How do you hold on to a protein surface that offers little to grab? This site on a NUDIX domain-containing protein from Deinococci is built largely from helices that present alanines, leucines and a glycine, with charged side chains close by. A binder has to fit the small nonpolar groups while accommodating their polar neighbors.

The target sequence is: MTPADDRLGANEPPRGGAERVPGAGGVVFDRHGRVLVLHHQDGAWVFPKGHPEPGETLLEAALREVEEEAGVRATCPEPERSWTTSYRNPRGEEREITWFACLTDAEAPTLTEATFPDGAFLPPAEALRRLTHENDRALLSQVLAAAGEAGAVRDPQQPDGTTPVRESGEPYPEDDG

The starting design, a 63-residue minibinder, is: REYTYEELSLFLRLLRGEGFDLSKFSVEDWLLLFEAIDQWPNFKTKEEFIAYFERRREEAAAQ

Nothing here is measured in the lab: structures and binding effects alike are computed predictions. Each step applies one or more swaps to the working design, the best so far. Swaps always name binder residues, and the partners they touch belong to the target.

Step 1 is T4S+R16I+F25L. The binder's T4 grazes target R31, H32 and G33, R16 in helix 1 rests against G148 and E149, and loop residue F25 has no steady partner. Introduced into the working design, the swaps produce no net change in predicted binding and are dropped. I16 keeps E149, S4 skims H32 and L25 brushes S141. Elsewhere, binder L22 gains target G148 while binder W30 loses target L128, so small effects may cancel.

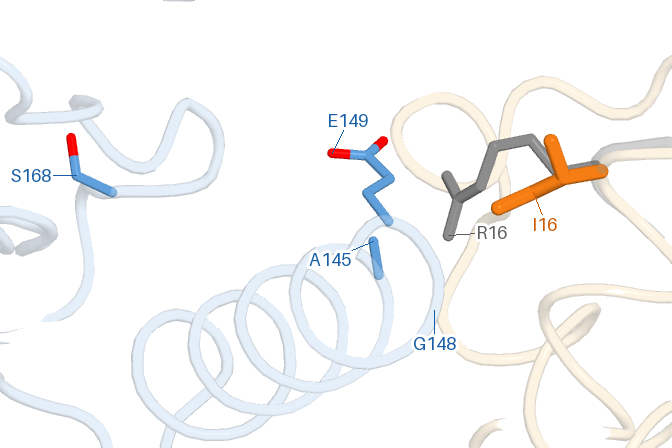
R16I, with the old side chain gray, the new one orange, and target A145, G148, E149 and S168 blue. Here and below, any dashes link polar atoms that lie close in one sampled model; a bond that most other predictions lack is treated as absent in the text.

Step 2, K24E, reverses the charge of a loop residue with no steady target contact. Assuming the binder acquires it, the complex is expected to be about as stable as before. The pose shifts, but E24 finds no partner either, and the swap is set aside.

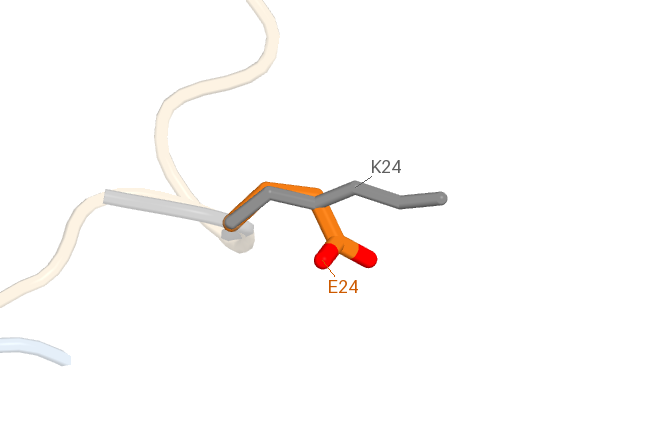
K24E, with the old binder overlaid on the new pose and no target residue near enough to draw.

Step 3 is R13H+F34I. In helix 1, R13 lightly touches target G148, G151, A152 and D155; in helix 2, F34 nestles against P124, A125 and L144. Here the pair sharply lowers predicted binding and is discarded. No reliable bound arrangement emerges. Losing the aromatic ring may matter, but either swap could be responsible.

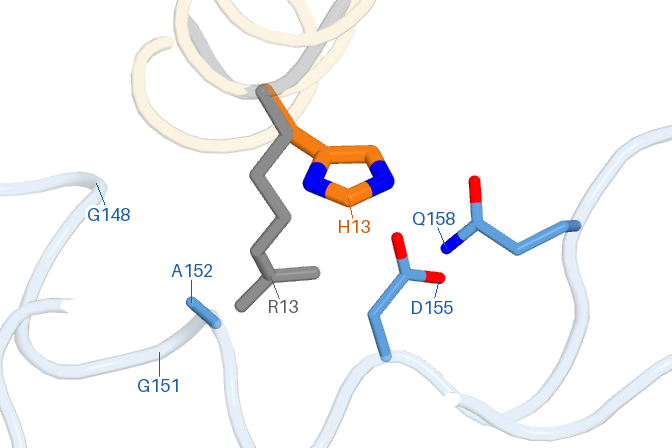
R13H overlaid on the earlier pose, near target G148, G151, A152 and D155.

Step 4, Y5F+F34W, changes that same phenylalanine along with helix 1's Y5, which lies against target F29 and L103. When binding is computed, the combination hurts badly and is rejected. The binder cannot be placed with confidence, so contacts cannot tell us whether the missing hydroxyl or the larger ring is at fault.

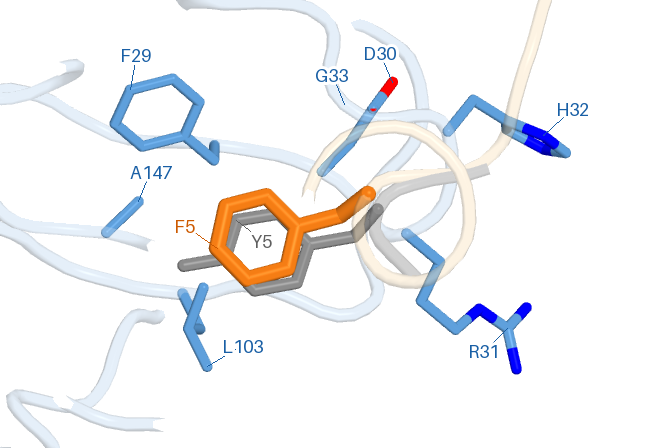
Y5F overlaid on the earlier pose, with target F29, G33, L103 and A147.

Step 5 is V27A+L31E+F34I, all in helix 2. V27 touches target L128, L31 meets A125, L128 and R129, and F34 covers the neighboring patch. With these swaps, the binder is predicted to grip far worse, and none is kept. Again there is no dependable pose. Trimming nonpolar side chains while adding a charge plausibly spoils this face of the helix.

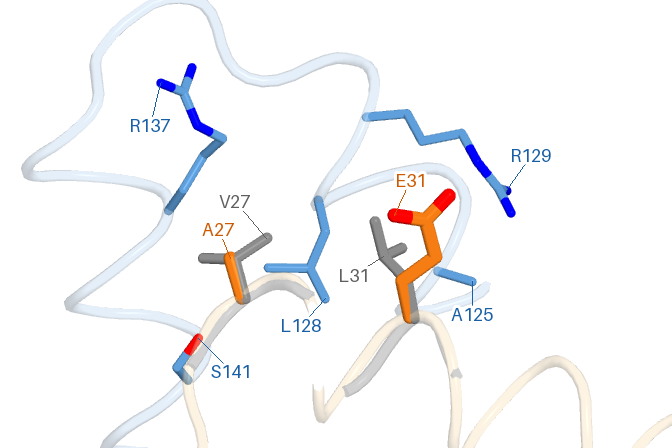
L31E and V27A overlaid on the earlier pose, near target A125, L128 and R129.

Step 6, E2K+L22I, alters two loop positions. E2 forms a salt bridge with target R34, and L22 leans on A145. The pair produces a loss in predicted binding and is dropped. In the shifted pose, I22 still reaches A145, while K2 lies against target H32 without the salt bridge. That lost attraction is a likely contributor, though it is not tested alone.

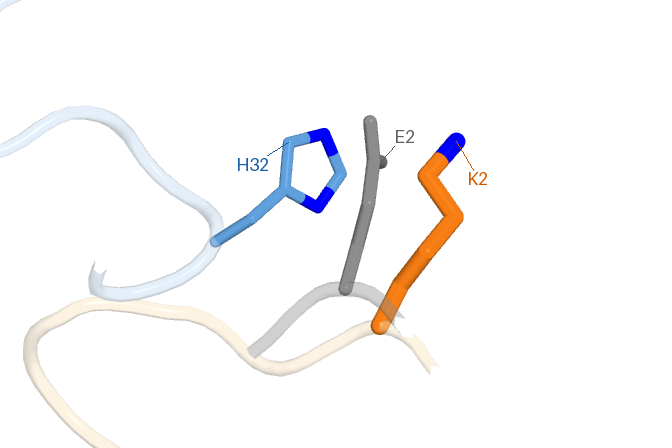
E2K beside target H32, with the old binder overlaid on the new pose.

Step 7 tries F34M alone, at the contact with target P124, A125 and L144. If the binder takes this swap, the modelled complex becomes far less stable, so F34 stays. The variant has no trustworthy pose. Methionine is also hydrophobic, which suggests that this patch needs the shape of a flat, rigid ring as well.

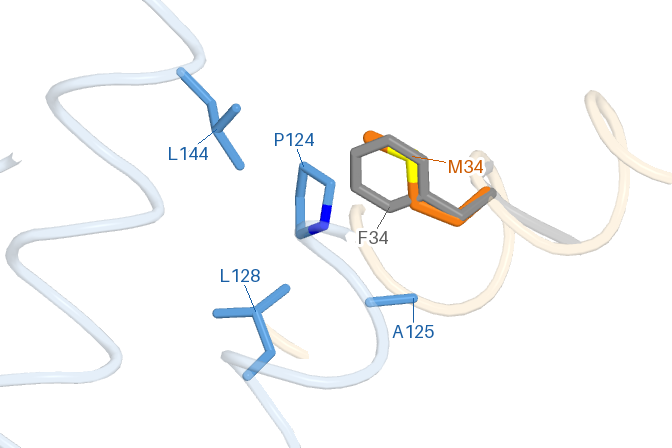
F34M overlaid on the earlier pose, with target P124, A125, L128 and L144.

Step 8 is L8F+S23N+K24E. Helix 1's L8 only just reaches target L144, loop residue S23 makes a backbone hydrogen bond to Q142, and K24 has no steady partner. Here the trio raises predicted binding and becomes the working design. The pose shifts: F8 settles against L144 and A147, N23 grazes A145, and binder S9 picks up A147. The larger ring may fill space that leucine left open. K24E was neutral alone, but L8F and S23N cannot be separated.

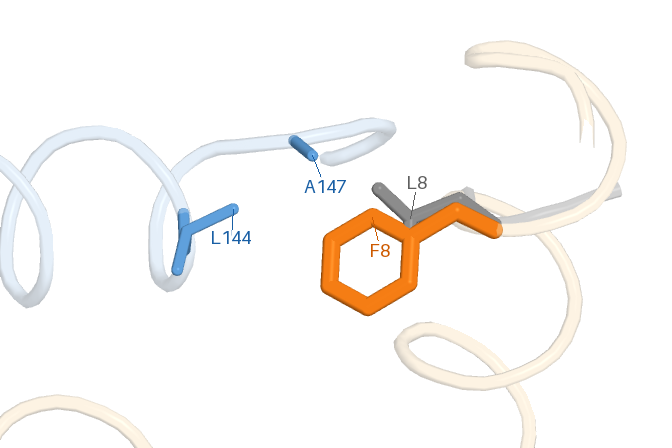
L8F near target L144 and A147, with the old binder overlaid on the new pose.

Step 9, F8K, replaces the ring now lying on target L144 and A147. In the prediction this hurts binding greatly, and F8 is retained. K8 instead hydrogen-bonds to the backbone of target H32, the pose moves, and binder Y5 and S9 both lose A147. A new polar bond apparently cannot repay the lost nonpolar packing.

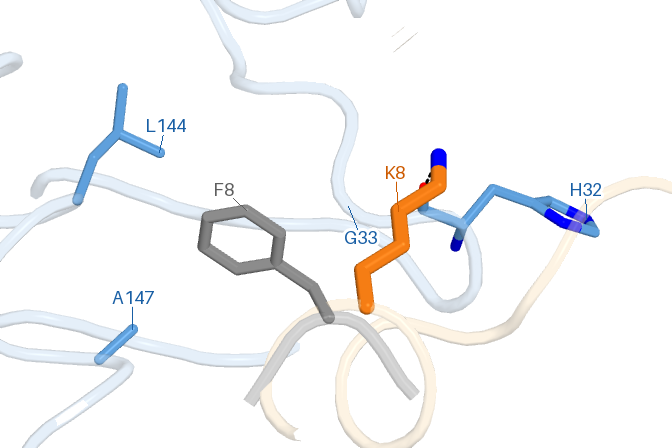
F8K with target H32, G33, L144 and A147.

Step 10 is S9V+L32I. Helix 1's S9 sits against target A147, while helix 2's L32 has no steady contact. With this pair, the binder is predicted to grip better, and both swaps carry forward. V9 spans A147 and G148, and I32 remains without a partner. As the pose adjusts, binder Y5 and F8 leave A147, and Y5 gains target G33 and a backbone-to-backbone hydrogen bond with R31. Valine probably suits this nonpolar spot better than serine, although I32 could help indirectly.

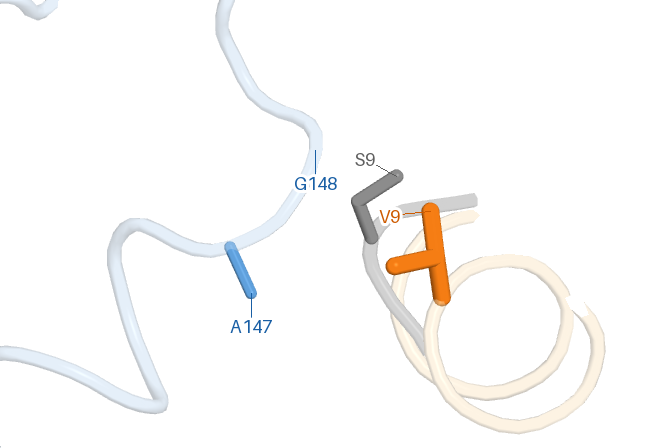
S9V with target A147 and G148.

Step 11 is T4S+Y5F. T4 skims target R31, H32 and G33, while Y5 touches F29, G33 and L103 and bonds to R31. Introduced into the working design, the pair leaves predicted binding about level and is not adopted. S4 still brushes R31 and H32, and F5 trades L103 for A147 but keeps its other partners. The tyrosine hydroxyl looks dispensable here, as the hydrogen bond uses the backbone.

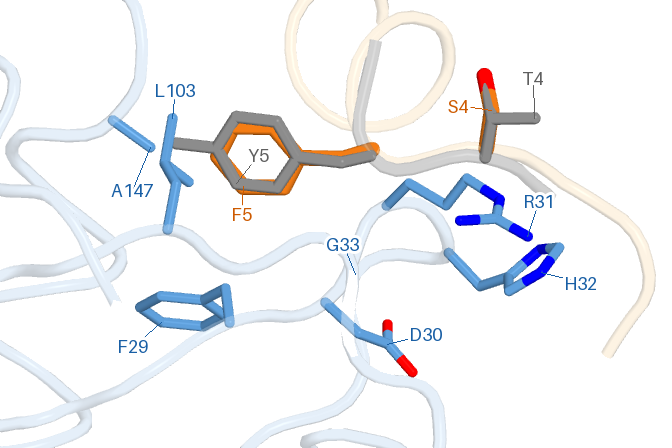
Y5F and T4S with target F29, R31, H32, G33, L103 and A147.

Step 12 is R16L+L31A. R16 now hydrogen-bonds to the backbone of target A145 and A147 and forms a salt bridge with E149; L31 covers A125, L128 and R129. Should the binder acquire both swaps, the complex is expected to be much less stable, so neither stays. L16 rests on G148 without those polar bonds, A31 scarcely reaches A125 and R129, and binder V27 loses L128. Losses on either helix could explain the drop.

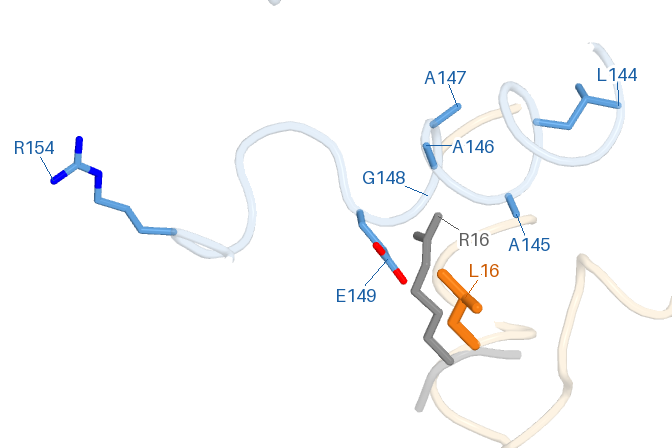
R16L with target A145, A147, G148 and E149.

Step 13, L22E, changes the loop leucine resting on target A145. Here the swap lowers computed binding steeply and is rejected. E22 still touches A145, but the pose shifts and binder Y5 loses target F29, R31 and G33. A carboxylate is probably a poor partner for an alanine methyl group, especially with target E149 nearby.

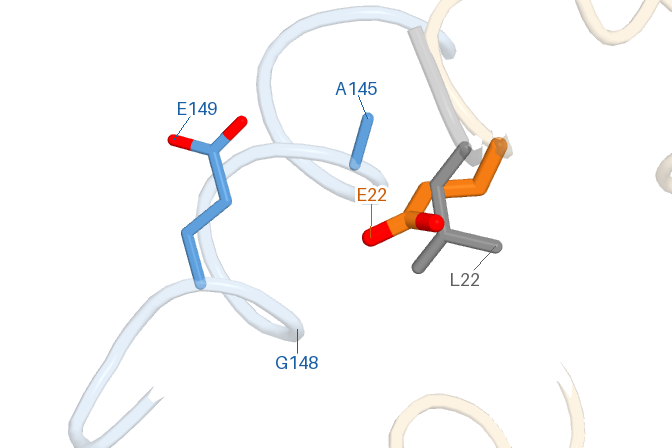
L22E with target A145, G148 and E149.

Step 14, R16K+L31M, revisits the arginine bonded to target A145, A147 and E149 and the leucine over A125, L128 and R129. Evaluated computationally, the pair hurts binding severely and is dropped. K16 keeps the salt bridge but not the backbone bonds, and M31 loses L128 in a shifted pose. Preserving charge and hydrophobicity seems insufficient, though the blame cannot be divided.

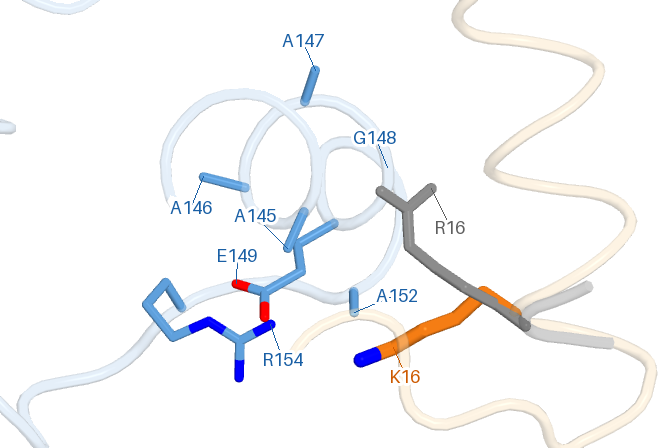
R16K with target A145, A147, G148 and E149.

Step 15 is V27D, at the helix 2 valine touching target L128. With it, the modelled binder grips far worse, so valine remains. D27 gains a salt bridge with target R137 and a hydrogen bond to S141, yet both it and binder L31 are now off L128. Lost packing and the cost of stripping water from aspartate probably outweigh the new bonds.

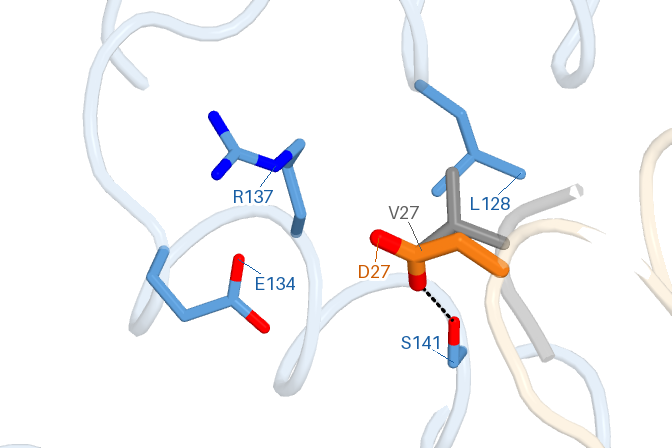
V27D with target L128, E134, R137 and S141.

Step 16, R16W, replaces the arginine that binds the backbone of target A145 and A147 and pairs with E149. It produces a gain in predicted binding and joins the working design. W16 keeps a hydrogen bond to the A145 backbone and lies across A145, G148 and E149. Binder R13 takes over from V9 at G148, and F8 moves from target L144 to H32. Tryptophan combines a broad surface with a hydrogen-bond donor, which may more than replace the salt bridge.

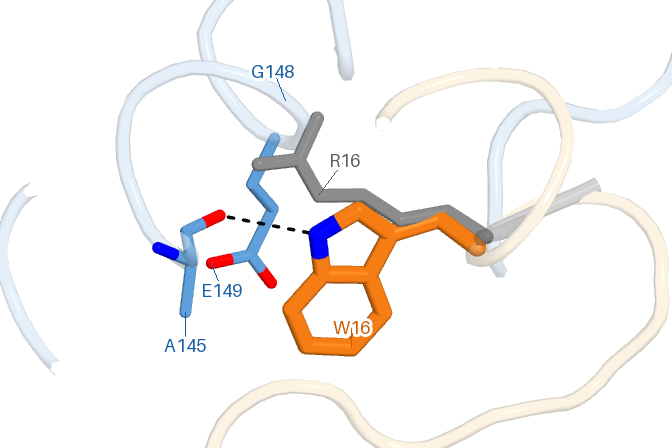
R16W near target A145, G148 and E149, with the old binder overlaid on the new pose.

Step 17, E7Q, neutralizes a helix 1 residue with no steady target contact. Assuming the binder acquires it, the complex is predicted to be less stable, so E7 stays. Q7 has no steady partner either, and binder F8 returns from target H32 to L144. The contacts do not clearly explain the loss.

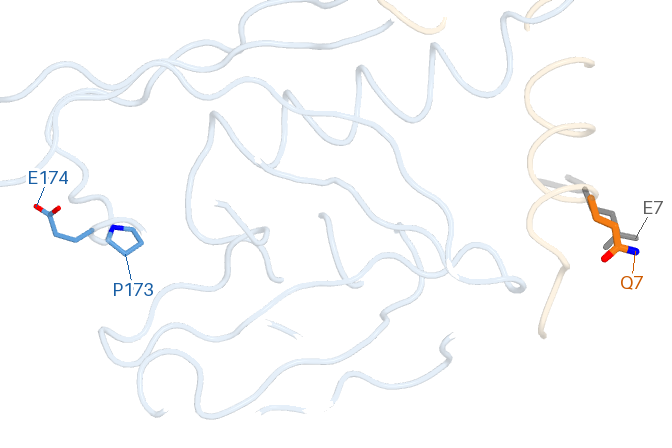
E7Q with target P173 and E174.

The best design is the one from step 16, carrying L8F+S9V+R16W+S23N+K24E+L32I. It is predicted to bind far better than the start, with a confidently modelled interface.

Its sequence is: REYTYEEFVLFLRLLWGEGFDLNEFSVEDWLILFEAIDQWPNFKTKEEFIAYFERRREEAAAQ

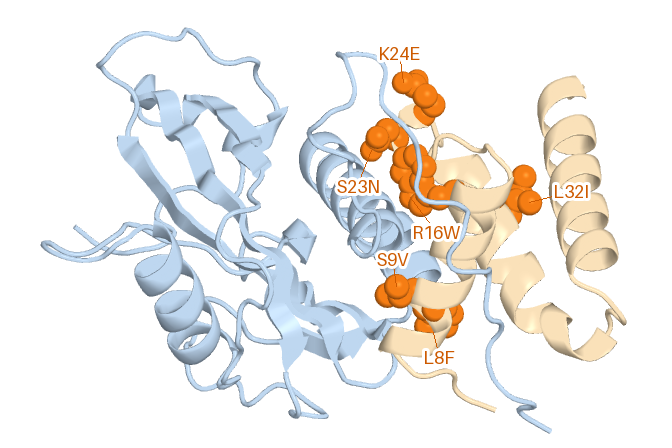
The final complex, with the target pale blue, the binder pale orange, and side chains that differ from the start as orange spheres.

The predictions favor a nonpolar face on binder helix 2: F34 against target P124, A125 and L144, L31 over A125, L128 and R129, and W30, never swapped, across L128, S141, L144 and A145. On helix 1, they favor an aromatic ring at position 5 beside target F29, phenylalanine over lysine at 8, and tryptophan at 16 along A145, G148 and E149. Valine at 9 near target A147 and glutamate at 2 opposite target R34 also look useful, though these, like L31, were tested only in combinations.

They disfavor negative charge at binder positions 22 and 27, even when it brings new polar bonds, and every variant that replaced F34 fared far worse. They also prefer keeping E7, a reminder that a residue without a steady contact is not necessarily free to change.